# Designing a minibinder against an RpiB/LacA/LacB family sugar-phosphate isomerase

An arginine on one of the target's helices stands out at this site, offering both a positive tip and a long hydrocarbon stem to a partner. Around it lie other basic residues, nonpolar side chains and a loop bearing a tyrosine. The target is an RpiB/LacA/LacB family sugar-phosphate isomerase from Eubacteriales, possibly one domain of the full protein, and the binder is a helical protein of 86 residues. Nothing here is measured in the laboratory: all structures and binding effects are computational predictions.

Target sequence: MIPIGGDQASYVLKQAVMKHLDIRKIPYVDLGCYDMEMTNYNIFADRVCRLMLKENLERGIVLCGSGLGIGMAANRYPGIRCGRCDSSIQVKMARRENDMNVLSMGGRIVGPETAADMVDAFLDTEFDEAYRNNVMQCEELDRRLYRQEFLNRIGSGAN

Starting binder: SKKFKGVEDISEEDKKEIVRKAVQYMKRAAAKRGVKLTDKEIEDFAKKELAIYMKENKEKKNITENDVLDAMMTELLEHVARIMMQ

At the start, the binder's helix 3 runs past the target's I43, R47, R50, L51, K54 and E55, also reaching M1, V29, L31 and Y34. From helix 1, the binder's R33 meets the target's Y28. Each step mutates the baseline, meaning the best design so far, and is judged against it.

## Helix 3 and the target's basic patch

What happens when M changes to E at position 73, where the binder's helix 3 methionine only grazes the target's R47? Predicted affinity falls sharply, and the mutation is dropped. The model no longer places the binder with any confidence. The lost contact seems too slight to explain this. Methionine may instead support the binder's own fold, in a place that tolerates a charge poorly.

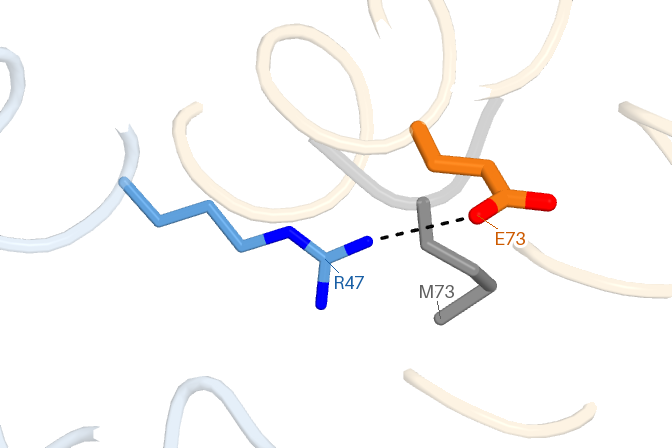
M to E at position 73 near the target's R47, with the old side chain gray, the new one orange and target residues blue. The close-ups each come from a single predicted structure, whose polar contacts are dashed; only those that persist from model to model count as bonds in the text.

How does the design respond to E to F at position 78, where the helix 3 glutamate forms salt bridges with the target's R50 and K54 and rests against L51? It is a better predicted binder and becomes the baseline. Phenylalanine gives up the salt bridges and lies against the target's R47, R50 and L51. The arginine stems and the leucine probably form a nonpolar shelf, and covering it may be worth more than pairing charges that water already solvates well.

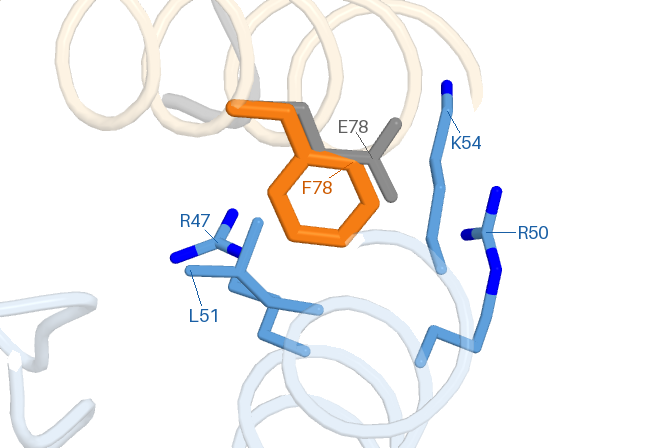
E to F at position 78, with the target's R47, R50, L51 and K54.

## The D30 loop and the L51 helix

In the current baseline, the binder's R33 on helix 1 lies against the target's D30, forms a salt bridge with it, and hydrogen bonds to its backbone and to Y34. What follows from R to N at position 33? The design is much more likely to bind, by the model, and the mutation is carried forward.

Asparagine keeps the packing and backbone hydrogen bond at D30. The binder's Y25 and A29 now settle against the target's Y34, and Y25 hydrogen bonds to R47. On helix 3, D70 loses a backbone hydrogen bond with the target's R47, and R82 stops packing against E55. The shorter side chain plausibly lets helix 1 sit closer to the loop.

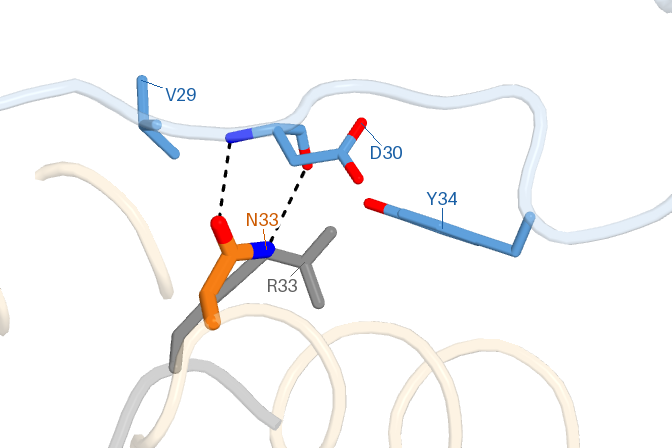
R to N at position 33, with the target's V29, D30 and Y34.

What about F to Q at position 78, replacing the ring that covers the target's R47, R50 and L51? This version is expected to be a weaker binder, so phenylalanine stays. Glutamine touches L51 and hydrogen bonds to K54 but leaves the arginines. The binder's T74 also loses hold of R47, and L77 parts from the target's Y34. A polar amide apparently cannot replace the ring's broad surface.

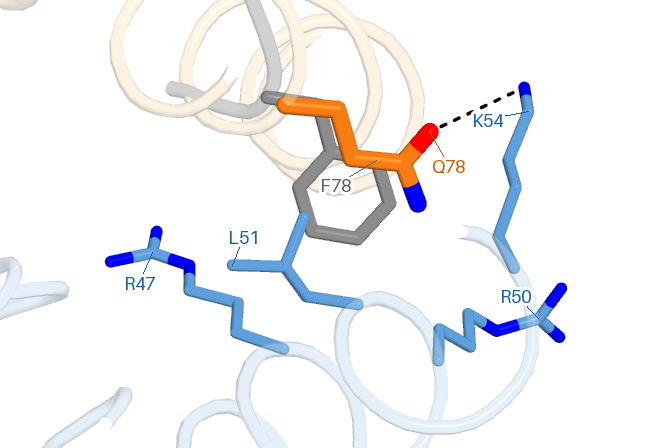
F to Q at position 78, with the target's R47, R50, L51 and K54.

## The Y34 loop and positions off the interface

The binder's helix 1 carries K16, which has no lasting target contact, and K32, which leans on the target's Y34. What is the effect of K to E at position 16 together with K to N at position 32? Predicted affinity hardly moves, and neither is kept. E16 stays out of contact and N32 still meets Y34, suggesting that this contact does not need a positive charge.

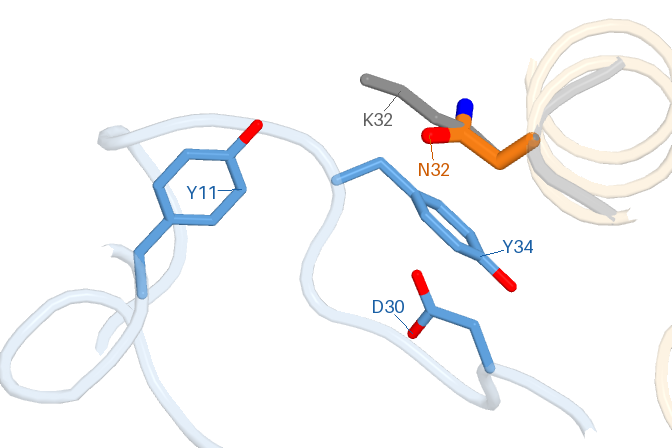
K to N at position 32, with the target's Y11, D30 and Y34.

On the binder's helix 2, neither A51 nor K55 steadily touches the target. What comes of A to E at position 51 and K to E at position 55? The design is about as likely to bind as before, by the model, and the baseline stands. Neither glutamate engages the target, so the added negative charge is probably too remote to matter.

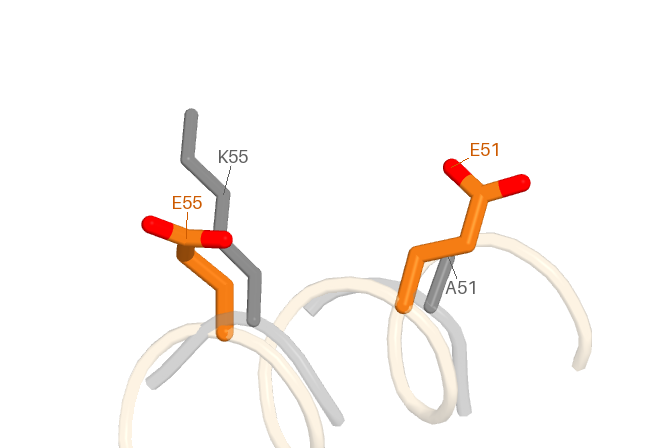
A to E at position 51 and K to E at position 55, with no target residue near enough to draw.

The binder's R28, on helix 1, rests on the target's Y34 and forms a salt bridge with D35. How does R to L at position 28 fare alongside A to E at the noncontacting position 51? The pair leaves predicted affinity essentially level and is set aside. Leucine keeps the Y34 contact, while E51 again finds no partner. The D35 salt bridge therefore looks dispensable.

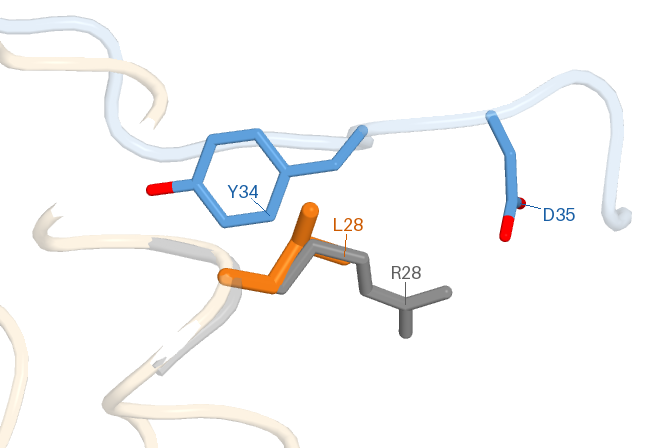
R to L at position 28, with the target's Y34 and D35.

And if R to L at position 28, again removing the arginine at the target's Y34 and D35, comes with L to F at position 76, a helix 3 residue with no stable target contact? Predicted affinity rises, and both mutations enter the baseline.

L28 lies on Y34, while F76 stays clear of the target. The binder's Y25 loses its contacts with Y34 and R47, and L77 leaves Y34, so the contacts do not explain the gain. The previous step hints that F76 contributes, perhaps through packing within the binder, but it is never tested alone.

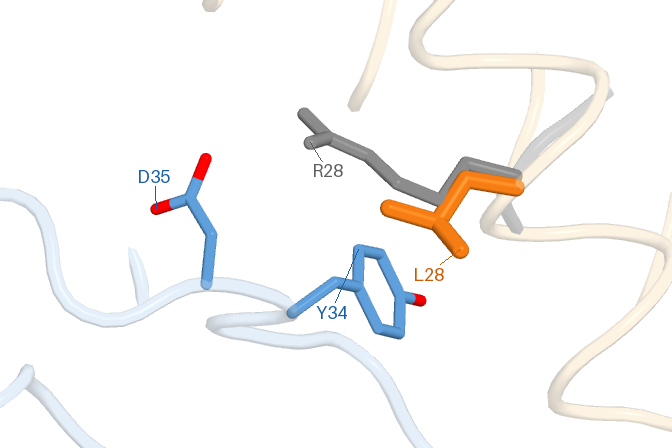
R to L at position 28, shown beside the target's Y34 and D35.

## Helix 1 beside V29 and D30

Where does N to H at position 33 lead, given that the binder's asparagine packs against the target's D30 and hydrogen bonds to its backbone? The result is a poorer predicted binder, and asparagine remains. Histidine preserves those contacts and adds the target's V29. The binder's D70 regains its backbone hydrogen bond with R47, and L77 returns to Y34. These additions do not account for the decline, though a bulkier residue may fit less comfortably here.

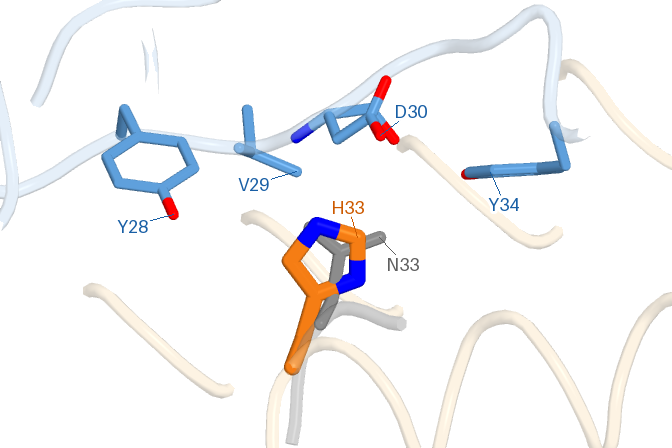
N to H at position 33, with the target's Y28, V29, D30 and Y34.

With the binder's L28 on the target's Y34 and its N33 at D30, what do L to Y at position 28 and N to K at position 33 do together? The design is expected to be a far weaker binder, and both are discarded.

The new tyrosine makes no lasting contact. Lysine keeps the backbone hydrogen bond but packs against V29 instead of D30. The binder's A29 and K32 come away from Y34, and D70 from the target's I43. Larger side chains may displace helix 1, which agrees with the other results at position 33, although the two mutations cannot be separated.

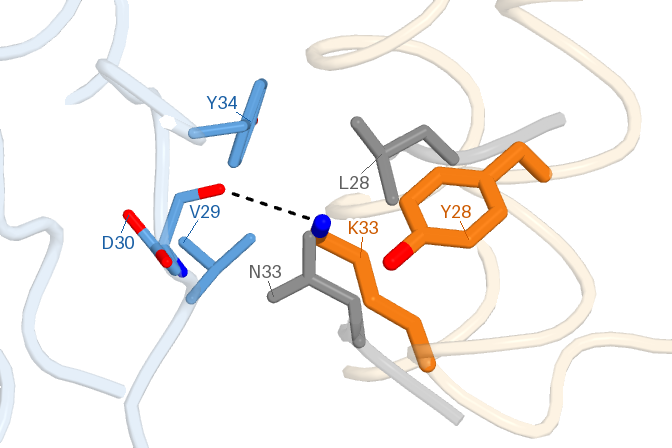
L to Y at position 28 and N to K at position 33, with the target's V29, D30 and Y34.

## Helix 3 from R47 to E55

The binder's R82 sits near the like charge of the target's K54. Does R to Y at position 82 make a difference? Predicted affinity is much the same, so arginine stays. Tyrosine removes the like-charge pairing but makes no steady contact itself. Any repulsion at this edge is probably mild.

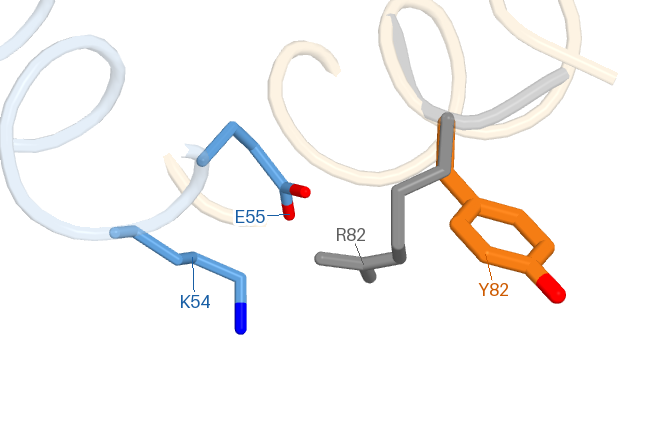
R to Y at position 82, with the target's K54 and E55.

The binder's E75 forms a salt bridge with the target's R50, while F78 covers R47, R50 and L51. How do E to D at position 75 and F to K at position 78 play out? This design is less likely to bind, by the model, and is not kept. The shorter aspartate no longer reaches R50, and lysine replaces the ring's packing with a positive charge near that arginine. Either change could contribute.

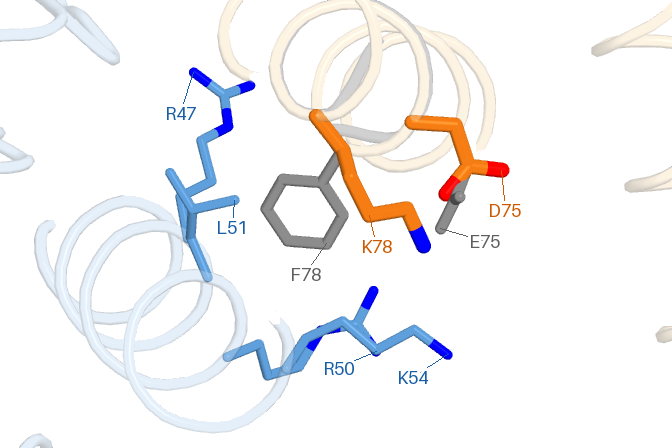
E to D at position 75 and F to K at position 78, with the target's R47, R50, L51 and K54.

What does F to D at position 78 do by itself to the binder's contact with the target's R47, R50 and L51? Predicted affinity falls, leaving the baseline unchanged. Aspartate only brushes L51 and K54. Its charge complements the patch, but it seems too short and polar to cover the shelf.

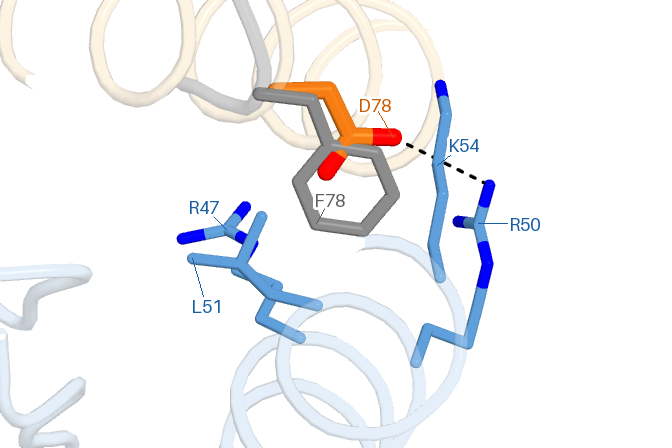
F to D at position 78, with the target's R47, R50, L51 and K54.

The binder's L77 nestles against the target's L31 and R47, and R82 lies near K54. What results from L to K at position 77 with R to E at position 82? The pair makes a much poorer predicted binder and is dropped.

K77 hydrogen bonds to the backbone of L31 and touches L31, Y34 and R47, bringing its charge close to that arginine. E82 forms a salt bridge with K54 but sits near the target's negative E55, and the binder's D70 recovers its backbone hydrogen bond with R47. Partly burying a lysine beside an arginine is a plausible cost, though neither mutation is tested alone.

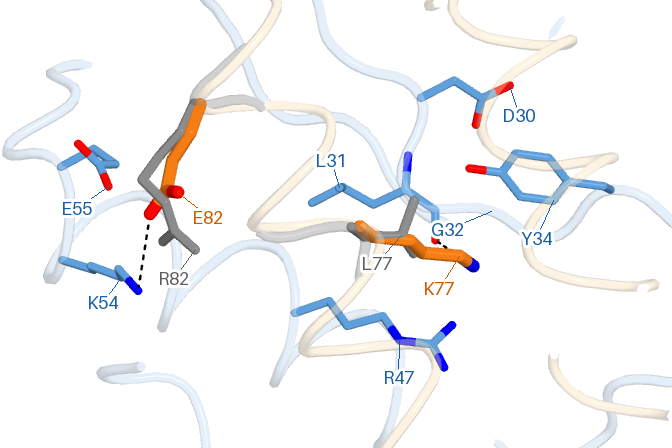
L to K at position 77 and R to E at position 82, with target residues including L31, Y34, R47, K54 and E55.

## Around Y34, R47 and V29

How does K to R at position 32 affect the design, where the binder's lysine rests on the target's Y34? It is expected to be neither a stronger nor a weaker binder, and lysine is retained. Arginine keeps the packing and adds hydrogen bonds to the target's Y11 and the backbone of Y34. These may do little more than replace bonds to water.

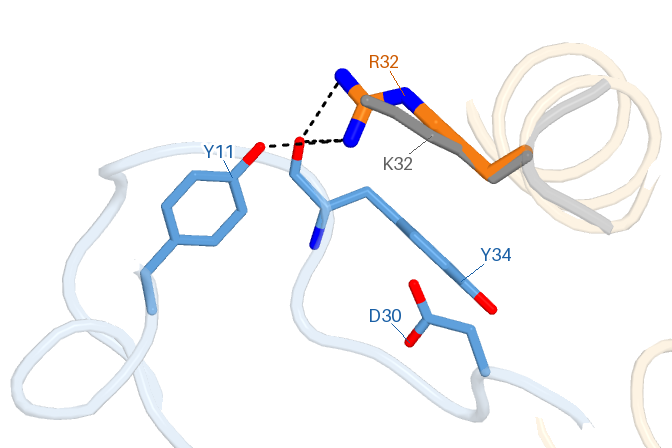
K to R at position 32, with the target's Y11, D30 and Y34.

The binder's A29 touches the target's Y34, and T74 packs against R47 and hydrogen bonds to it. What happens with A to S at position 29 and T to A at position 74? Predicted affinity holds roughly steady, and the baseline carries on. Serine still meets Y34, alanine only skims R47 and R50, and the binder's F78 picks up the target's K54. The threonine's hydrogen bond appears nonessential, unless other changes offset its loss.

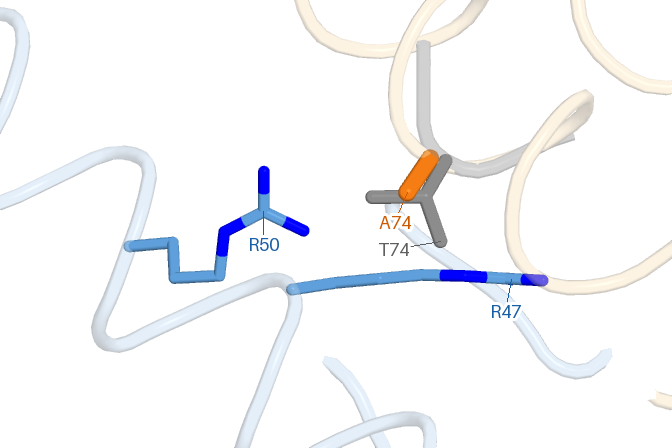
T to A at position 74, with the target's R47 and R50.

Near the end of helix 3, the binder's M84 lies against the target's M1 and V29. What does M to Y at position 84 bring? The design is less likely to bind, by the model, so methionine stays. Tyrosine touches the same residues, leaving the contacts uninformative. Flexible methionine may simply conform to this surface better than a rigid ring.

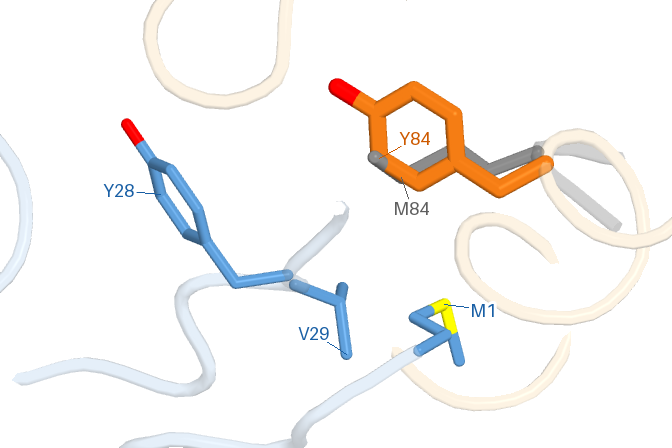
M to Y at position 84, with the target's M1, Y28 and V29.

## The resulting complex

The best design carries R to L at position 28, R to N at position 33, L to F at position 76 and E to F at position 78. It is a far better predicted binder than the starting design, and its interface is modelled with confidence.

Final binder: SKKFKGVEDISEEDKKEIVRKAVQYMKLAAAKNGVKLTDKEIEDFAKKELAIYMKENKEKKNITENDVLDAMMTEFLFHVARIMMQ

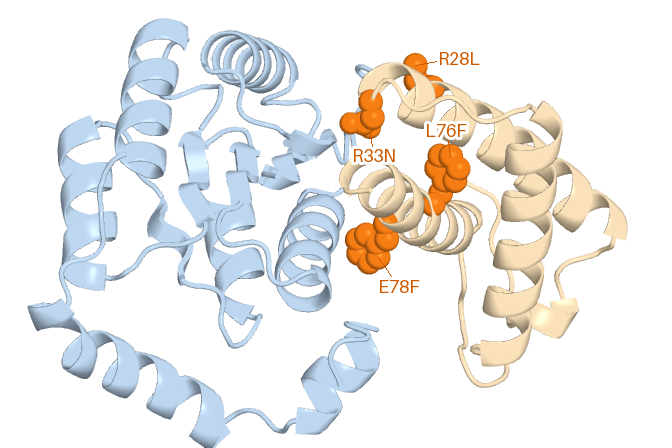
The whole final complex, with the target pale blue, the binder pale orange and the side chains that differ from the start as orange spheres.

## What this target wants from a binder

The predictions favor nonpolar coverage along helix 3, even where the target is charged. Phenylalanine at binder position 78, over the target's R47, R50 and L51, outperforms glutamate, glutamine and aspartate. Leucine at 77 covers the target's L31 and R47, and methionine is preferred to tyrosine at 84, against M1 and V29. The binder's A81, M85 and D70 extend the contact surface but are untested, while its E75 pairs with the target's R50.

On helix 1, the predictions favor a compact asparagine at position 33, hydrogen bonded to the backbone of the target's D30. The binder's L28, A29 and K32 gather around the target's Y34, with some latitude at 29 and 32. Positions 74 and 82 also seem tolerant, and F76 is worth retaining along with L28.

The changes to avoid, by the model, are glutamate at binder position 73, bulkier residues at 33 and, probably, lysine at 77 or 78 beside the target's arginines. An extra salt bridge or hydrogen bond is not enough to raise predicted affinity here, where close fit appears to count for more.